How can a small protein grip a surface where greasy and aromatic side chains lie among charged ones and exposed backbone? It has to cover the nonpolar parts while leaving polar groups with either a partner or access to water. The surface here belongs to a Vibrio dephospho-CoA kinase/protein folding accessory domain-containing protein, possibly just one domain of it.

Target sequence: MTLGLAHSEVVLADYDSDWKKEFERVKQELVAQTKVHTSRIQHIGSTAIEGLRAKPIIDIALGISVFSDLNPELELQLKAIGFLRLKVEMSDRVVFAKFTDDSYLIKTHYLHVMPFESDLWHDLMYFRNQLINSAELRSAYSKLKSQAASTNRHIDDYTDTKTEFVASVCQQRKQQCIR

The 65-residue starting minibinder, and first lead: MIRIFIEDNVVEFRDDDGNTEIFRFRSEEEARRYVEEFIERYEDGDPVVVYLDGDPVVIVVEDPQ

Predicted starting complex, target first:
Amino acid sequence: MTLGLAHSEVVLADYDSDWKKEFERVKQELVAQTKVHTSRIQHIGSTAIEGLRAKPIIDIALGISVFSDLNPELELQLKAIGFLRLKVEMSDRVVFAKFTDDSYLIKTHYLHVMPFESDLWHDLMYFRNQLINSAELRSAYSKLKSQAASTNRHIDDYTDTKTEFVASVCQQRKQQCIR
Amino acid sequence: MIRIFIEDNVVEFRDDDGNTEIFRFRSEEEARRYVEEFIERYEDGDPVVVYLDGDPVVIVVEDPQ
Repeated sequence: MTLGLAHSEVVLADYDSDWKKEFERVKQELVAQTKVHTSRIQHIGSTAIEGLRAKPIIDIALGISVFSDLNPELELQLKAIGFLRLKVEMSDRVVFAKFTDDSYLIKTHYLHVMPFESDLWHDLMYFRNQLINSAELRSAYSKLKSQAASTNRHIDDYTDTKTEFVASVCQQRKQQCIR
Repeated sequence: MIRIFIEDNVVEFRDDDGNTEIFRFRSEEEARRYVEEFIERYEDGDPVVVYLDGDPVVIVVEDPQ
């Protein structure tokens, strides 16, 4: 299984069907350790999309009812299965990372903890599902990522380009939900 | 990577090149507060892992992409 990326490394790997199996393995650890219902644990990001080249890091969404549910007990439970909290300021989520070993040099998973069925939650599910169901979107996104990764662009330019594409796809969801 | 070890009233900074620096404080509380202030002001550079009594408690990295 192709999995893991060093800090600051930007490398794309061909889709690996074992990524789904690894997600399922970690999902079962999460359920066993935290008792969170399986519907609140989702495989997200590019590794959840069959046939799509991706950074070999598995992104997982964990939906909690309110942010205060991410209490010291839950953090200890996550740590018991190898998730260490990232010191990063985000208004809509808290992020944890899992590593190959206790050196913490190679990241293998990100756990994104957010309110269940928040706008962020729905955008993440919508983006994944749209790309799963559209070869055209997968091809466009794959070409975009390959072009951005192969140019002399700054890493921020690479990230900005992906963000614009993701936003354009998720804008369709927002238009569909206008009432 | 920078590793910061808090053990009692002692803080050790260790990098991957074998460099170390050791600071002694009057109490464990002062040692923990010093490290908390350091990581709050840490803007960029190598990733940082903080250990409390040998137990990793937080990692400082660039934002997930």

All structures and binding effects below are computed rather than measured, so they may be mistaken. At the start, the binder's fifth strand pairs with the backbone of target R85 and K87. Each variant is made from the current lead and compared with it.

## Variant 1: G45D

Problem: Does G45D make the binder bind the target better?

Solution: No, predicted binding stays about the same. Binder G45, in a loop, has no steady target contact, and aspartate only grazes target H154, probably too little to matter. The lead is unchanged.

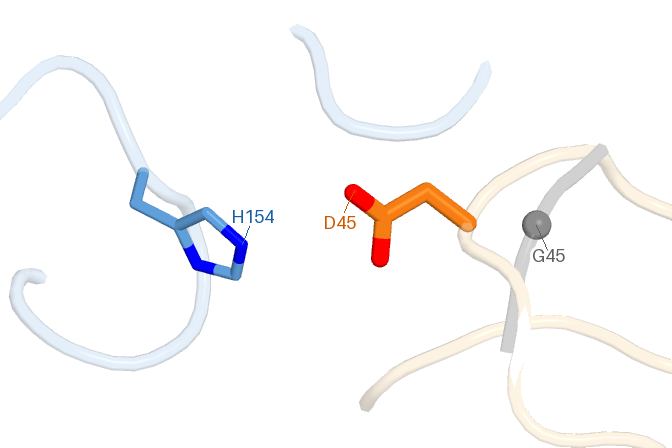
G45D near target H154, with the old side chain in gray, the new one in orange and target residues in blue. Dashes in these pictures mark polar contacts in a single prediction; the description keeps to bonds found in a majority of the models.

## Variant 2: P47V

Problem: Is P47V expected to enhance or reduce affinity?

Solution: It is expected to reduce it. Proline and valine both rest against target H7 from a binder loop, but binder V61 loses its own H7 contact. Proline's ring restricts the backbone and may hold this loop in a useful shape. P47 stays.

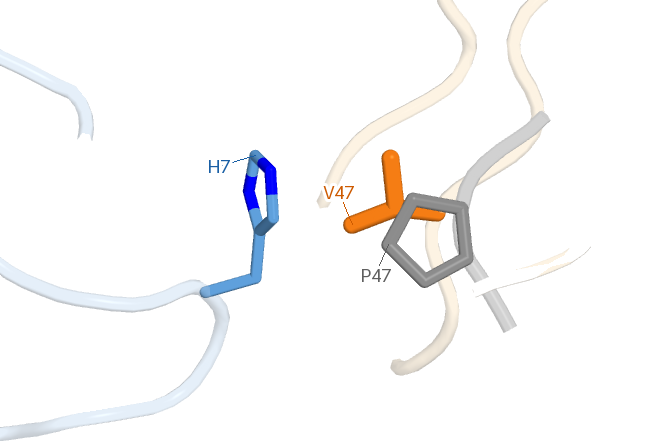
P47V beside target H7.

## Variant 3: P64V

Problem: Would the binder bind better or worse after P64V?

Solution: Far better, by prediction. In the binder's tail, proline contacts target V95 and Y110, while valine also reaches V88 and M90. Binder V61 gains a backbone hydrogen bond with target K87 and packs against V88, and binder I59 reaches target Y104. Binder V61 leaves target H7, and binder E62 loses a hydrogen bond to target S8.

Valine's branched side chain seems to suit this nonpolar patch, and removing proline may free the tail to extend the strand pairing. This variant becomes the current lead.

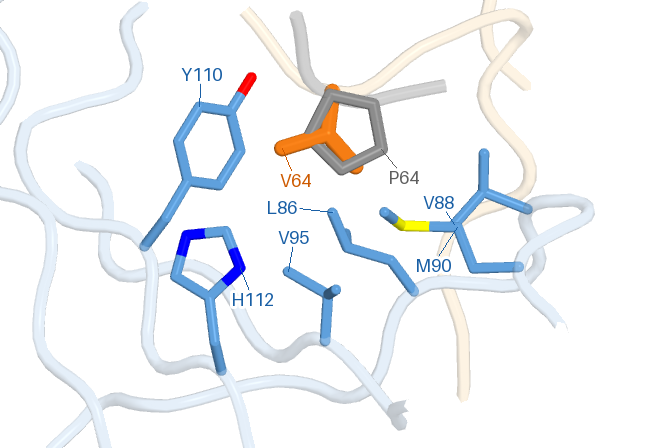
P64V among target V88, M90, V95 and Y110.

## Variant 4: V58Y

Problem: Does V58Y weaken or strengthen the modelled association?

Solution: It strengthens it. On the binder's pairing strand, valine touches target K87, whereas tyrosine spans R85 and K87. An aromatic ring can lie along these long, positively charged side chains, which plausibly outweighs the lost contact between binder I59 and target Y104. V58Y joins the current lead.

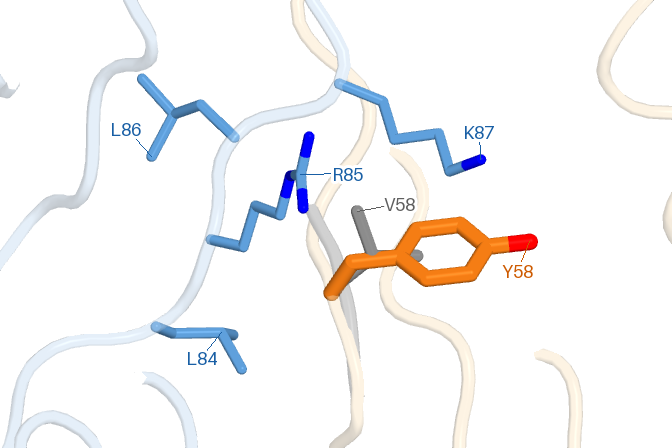
V58Y beside target R85 and K87.

## Variant 5: E62A

Problem: What is the predicted binding verdict on E62A?

Solution: Indifferent, with no real change. Glutamate in the binder's tail merely brushes target V88, and alanine brushes V88 and D156. Binder V61 stops packing against target V88, without evident cost. The glutamate seems to contribute little, and the lead stands.

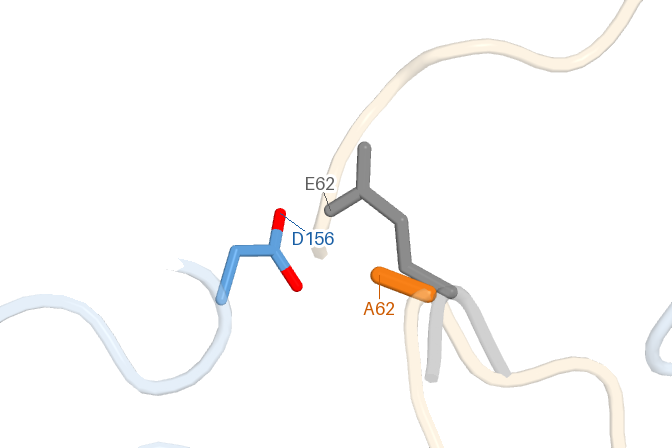
E62A near target D156.

## Variant 6: Y58R and V64L

Problem: Do Y58R and V64L together improve binding?

Solution: No, predicted binding is far worse. Binder Y58 lies on target R85 and K87 in the lead, and binder V64 fills the nonpolar patch, but the variant cannot be placed reliably on the target. Arginine might be repelled by the positive pair, or leucine might fit poorly. Neither can be blamed alone, and both are dropped.

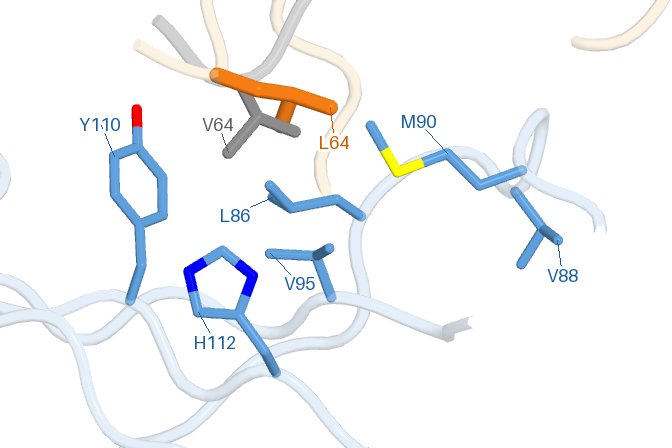
V64L with target V88, M90, V95 and Y110.

## Variant 7: D55E

Problem: Should D55E raise or lower affinity?

Solution: It is expected to do neither. Binder D55, on the pairing strand, hardly reaches target K79 in this lead. The longer glutamate forms a salt bridge with it, and binder I39 gains contact with target K87. Competition from water may explain why the charge pair adds so little. D55 is retained.

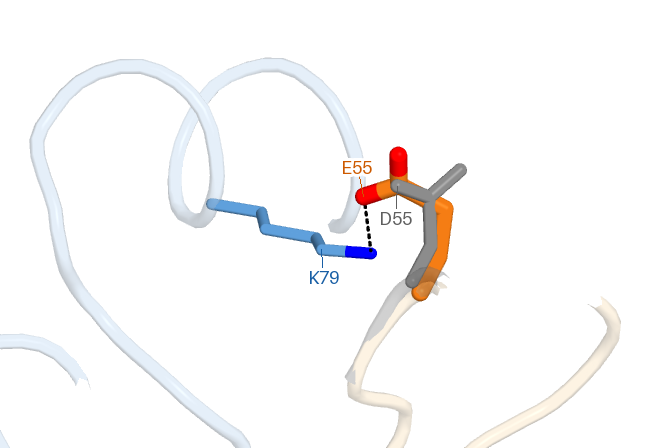
D55E beside target K79.

## Variant 8: Y51F and P56S

Problem: Would binding be better or worse after Y51F and P56S?

Solution: Far worse, according to the prediction. On the binder's fourth strand, Y51 skims target D102 and Y104, while phenylalanine packs against Y104. Serine keeps binder P56's backbone hydrogen bond to target K79 and its contacts with L84 and Y104. It adds a hydrogen bond to Y104 but loses the packing against K79. Binder V61 also loses target V88.

Losing proline's rigid, nonpolar ring could be costly, but the two effects cannot be separated. Neither substitution is kept.

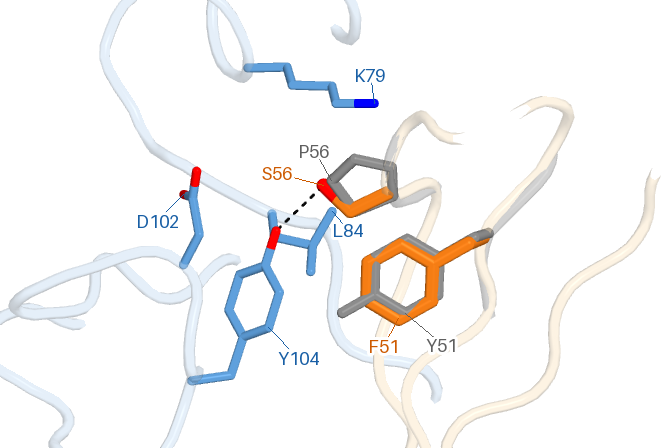
Y51F and P56S around target K79, L84, D102 and Y104.

## Variant 9: V57K and I59M

Problem: Do V57K and I59M weaken or strengthen the association?

Solution: They are predicted to strengthen it. Both sit on the binder's pairing strand. Methionine keeps isoleucine's backbone bonds and its contacts with target L86 and F99, while exchanging L84 for H7 and Y104. At binder position 57, light contact with target K79, L84 and R85 gives way to a lysine close to the like-charged K79.

Elsewhere, binder D55 forms a salt bridge with target K79, binder I39 meets target K87, and binder P56 loses target L84. Methionine's flexible reach is a plausible source of the gain, though neither substitution is tested alone. Both enter the current lead.

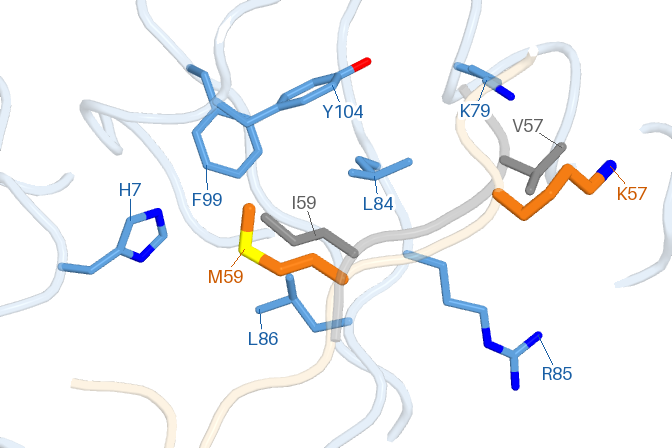
V57K and I59M with target H7, K79, L86, F99 and Y104.

## Variant 10: D63H

Problem: What is the computed verdict on D63H?

Solution: No real change. D63, in the binder's tail, lies against target T159 and the like-charged D156. Histidine loses T159 but hydrogen-bonds to D156, and binder Q65 gains hydrogen bonds with target E9, K107 and Y110. These apparent improvements leave the outcome unexplained, and the lead stands.

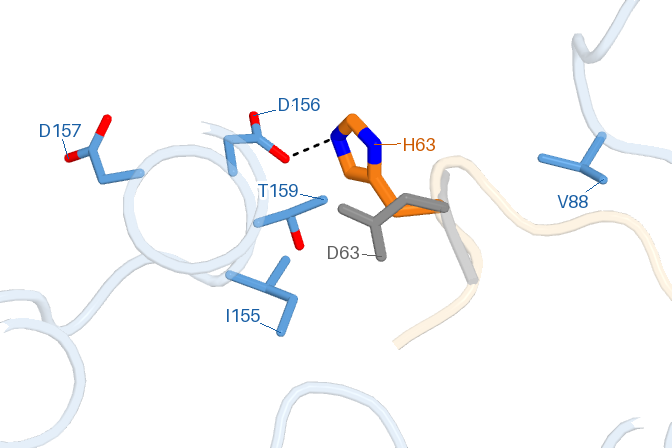
D63H near target D156 and T159.

## Variant 11: E62Q

Problem: Does E62Q help the binder bind?

Solution: No, predicted binding is similar. Binder E62 now sits near negatively charged target D156, whereas neutral glutamine only brushes V88. Any repulsion seems mild, and as with alanine, removing the charge matters little. E62 stays.

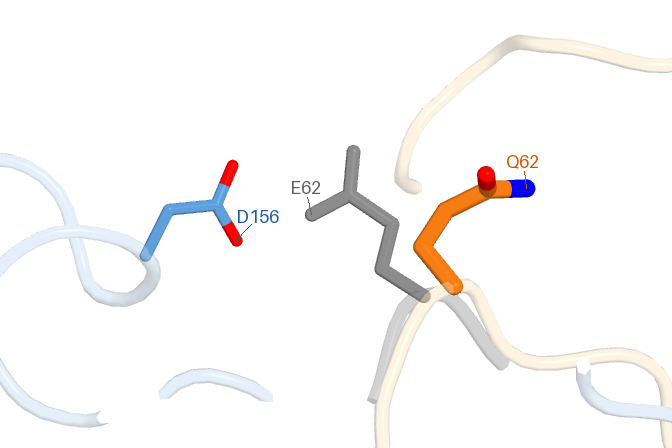
E62Q near target D156.

## Variant 12: V60L

Problem: Is V60L expected to be affinity-enhancing or affinity-reducing?

Solution: Neither is expected. Both side chains lean on target K87 from the binder's pairing strand, and leucine's extra carbon finds no new partner. The lead keeps V60.

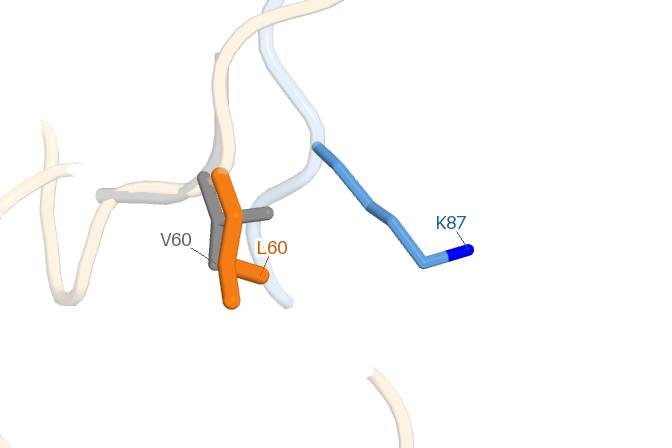
V60L beside target K87.

## Variant 13: P47L

Problem: Would the binder bind better or worse after P47L?

Solution: Worse, the prediction suggests. Leucine preserves proline's contact with target H7, and binder R3 gains packing against target S103, so the contacts do not explain the decline. Together with P47V, this points to a role for proline in shaping the loop. P47 remains.

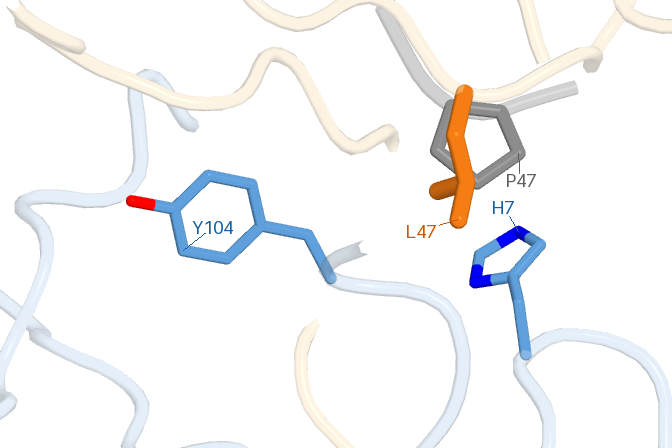
P47L near target H7 and Y104.

## Variant 14: Y51D

Problem: Does Y51D weaken or strengthen the modelled association?

Solution: It weakens it. Binder Y51 packs against target Y104 in this lead, but aspartate makes no steady contact. Binder R3 shifts its hydrogen bond from the backbone of target S103 to that of D102, and touches Y104. Binder Q65 bonds to target K107, while binder P56 loses packing against target K79. A short, charged side chain probably cannot replace the ring's cover of target Y104, and Y51 is kept.

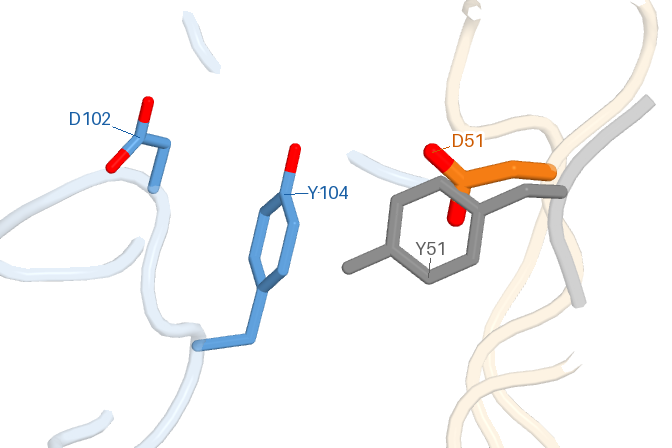
Y51D near target D102 and Y104.

## Variant 15: D63S

Problem: What is the predicted verdict on D63S?

Solution: Indifferent. Serine gives up aspartate's contacts with target D156 and T159 and just grazes V88. Lost packing may offset relieved repulsion, or, as histidine also suggests, this tail position may matter little. The lead is unchanged.

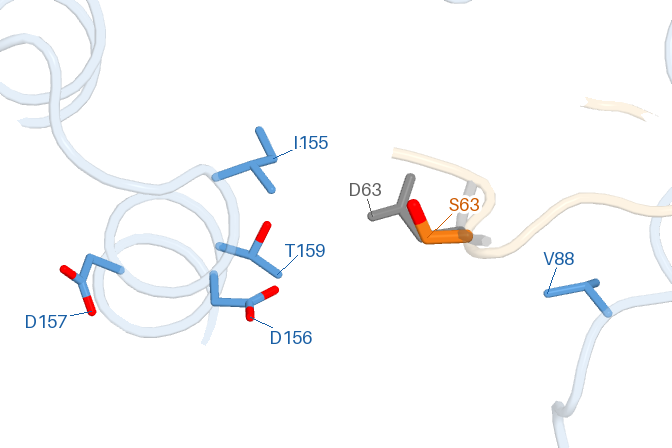
D63S near target V88, D156 and T159.

## Variant 16: M59W

Problem: Does M59W make the binder bind better?

Solution: No, predicted binding is far worse. Tryptophan keeps methionine's backbone bonds and its contacts with target H7, L86 and F99, but trades Y104 for K107. Binder V60 loses target K87, and binder V61 loses its backbone bond to that residue. New contacts from binder V61 to target H7 and binder Q65 to target Y110 do not compensate. The bulky ring probably pries the paired strands apart, and M59 stays.

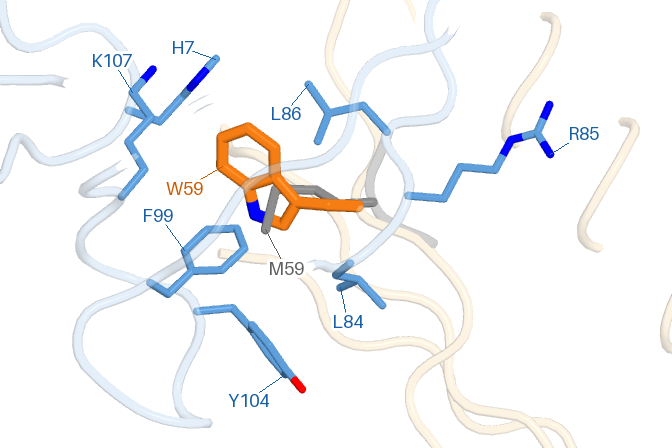
M59W among target H7, L86, F99, Y104 and K107.

## What the predictions favor

The best design is variant 9, which carries V57K, Y58 from V58Y, I59M and P64V. It has a confidently modelled interface and is predicted to bind far better than the start.

Final sequence: MIRIFIEDNVVEFRDDDGNTEIFRFRSEEEARRYVEEFIERYEDGDPVVVYLDGDPKYMVVEDVQ

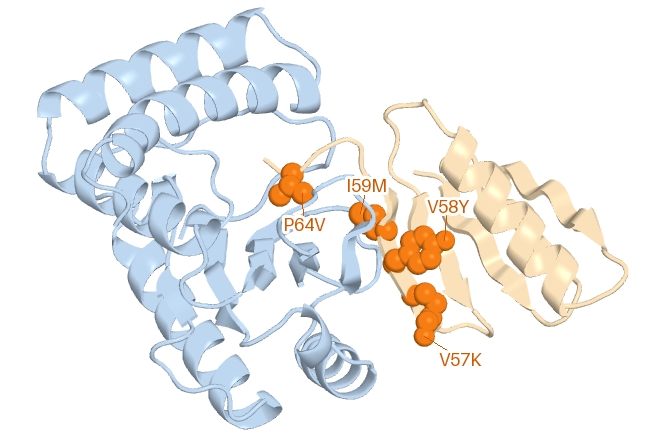
The final complex, with the target in pale blue, the binder in pale orange and the side chains that differ from the start as orange spheres.

The predictions favor a binder strand that pairs with target R85 and K87 through the backbone of binder positions 59 and 61. Along it, binder position 58 suits an aromatic ring over those two positive side chains. Binder position 59 suits a nonpolar side chain against target L86 and F99, with methionine, introduced alongside K57, faring best. Binder position 64 favors valine against target V88, V95 and Y110. The predictions also favor keeping binder P47 beside target H7 and the ring of binder Y51 against target Y104.

They argue against tryptophan at binder position 59, aspartate at 51, valine or leucine at 47, and the pairs Y58R with V64L and Y51F with P56S. The substitutions tried at binder positions 45, 55, 60, 62 and 63 change little, so nonpolar fit and intact strand pairing appear to count for more than polar contacts added at the rim.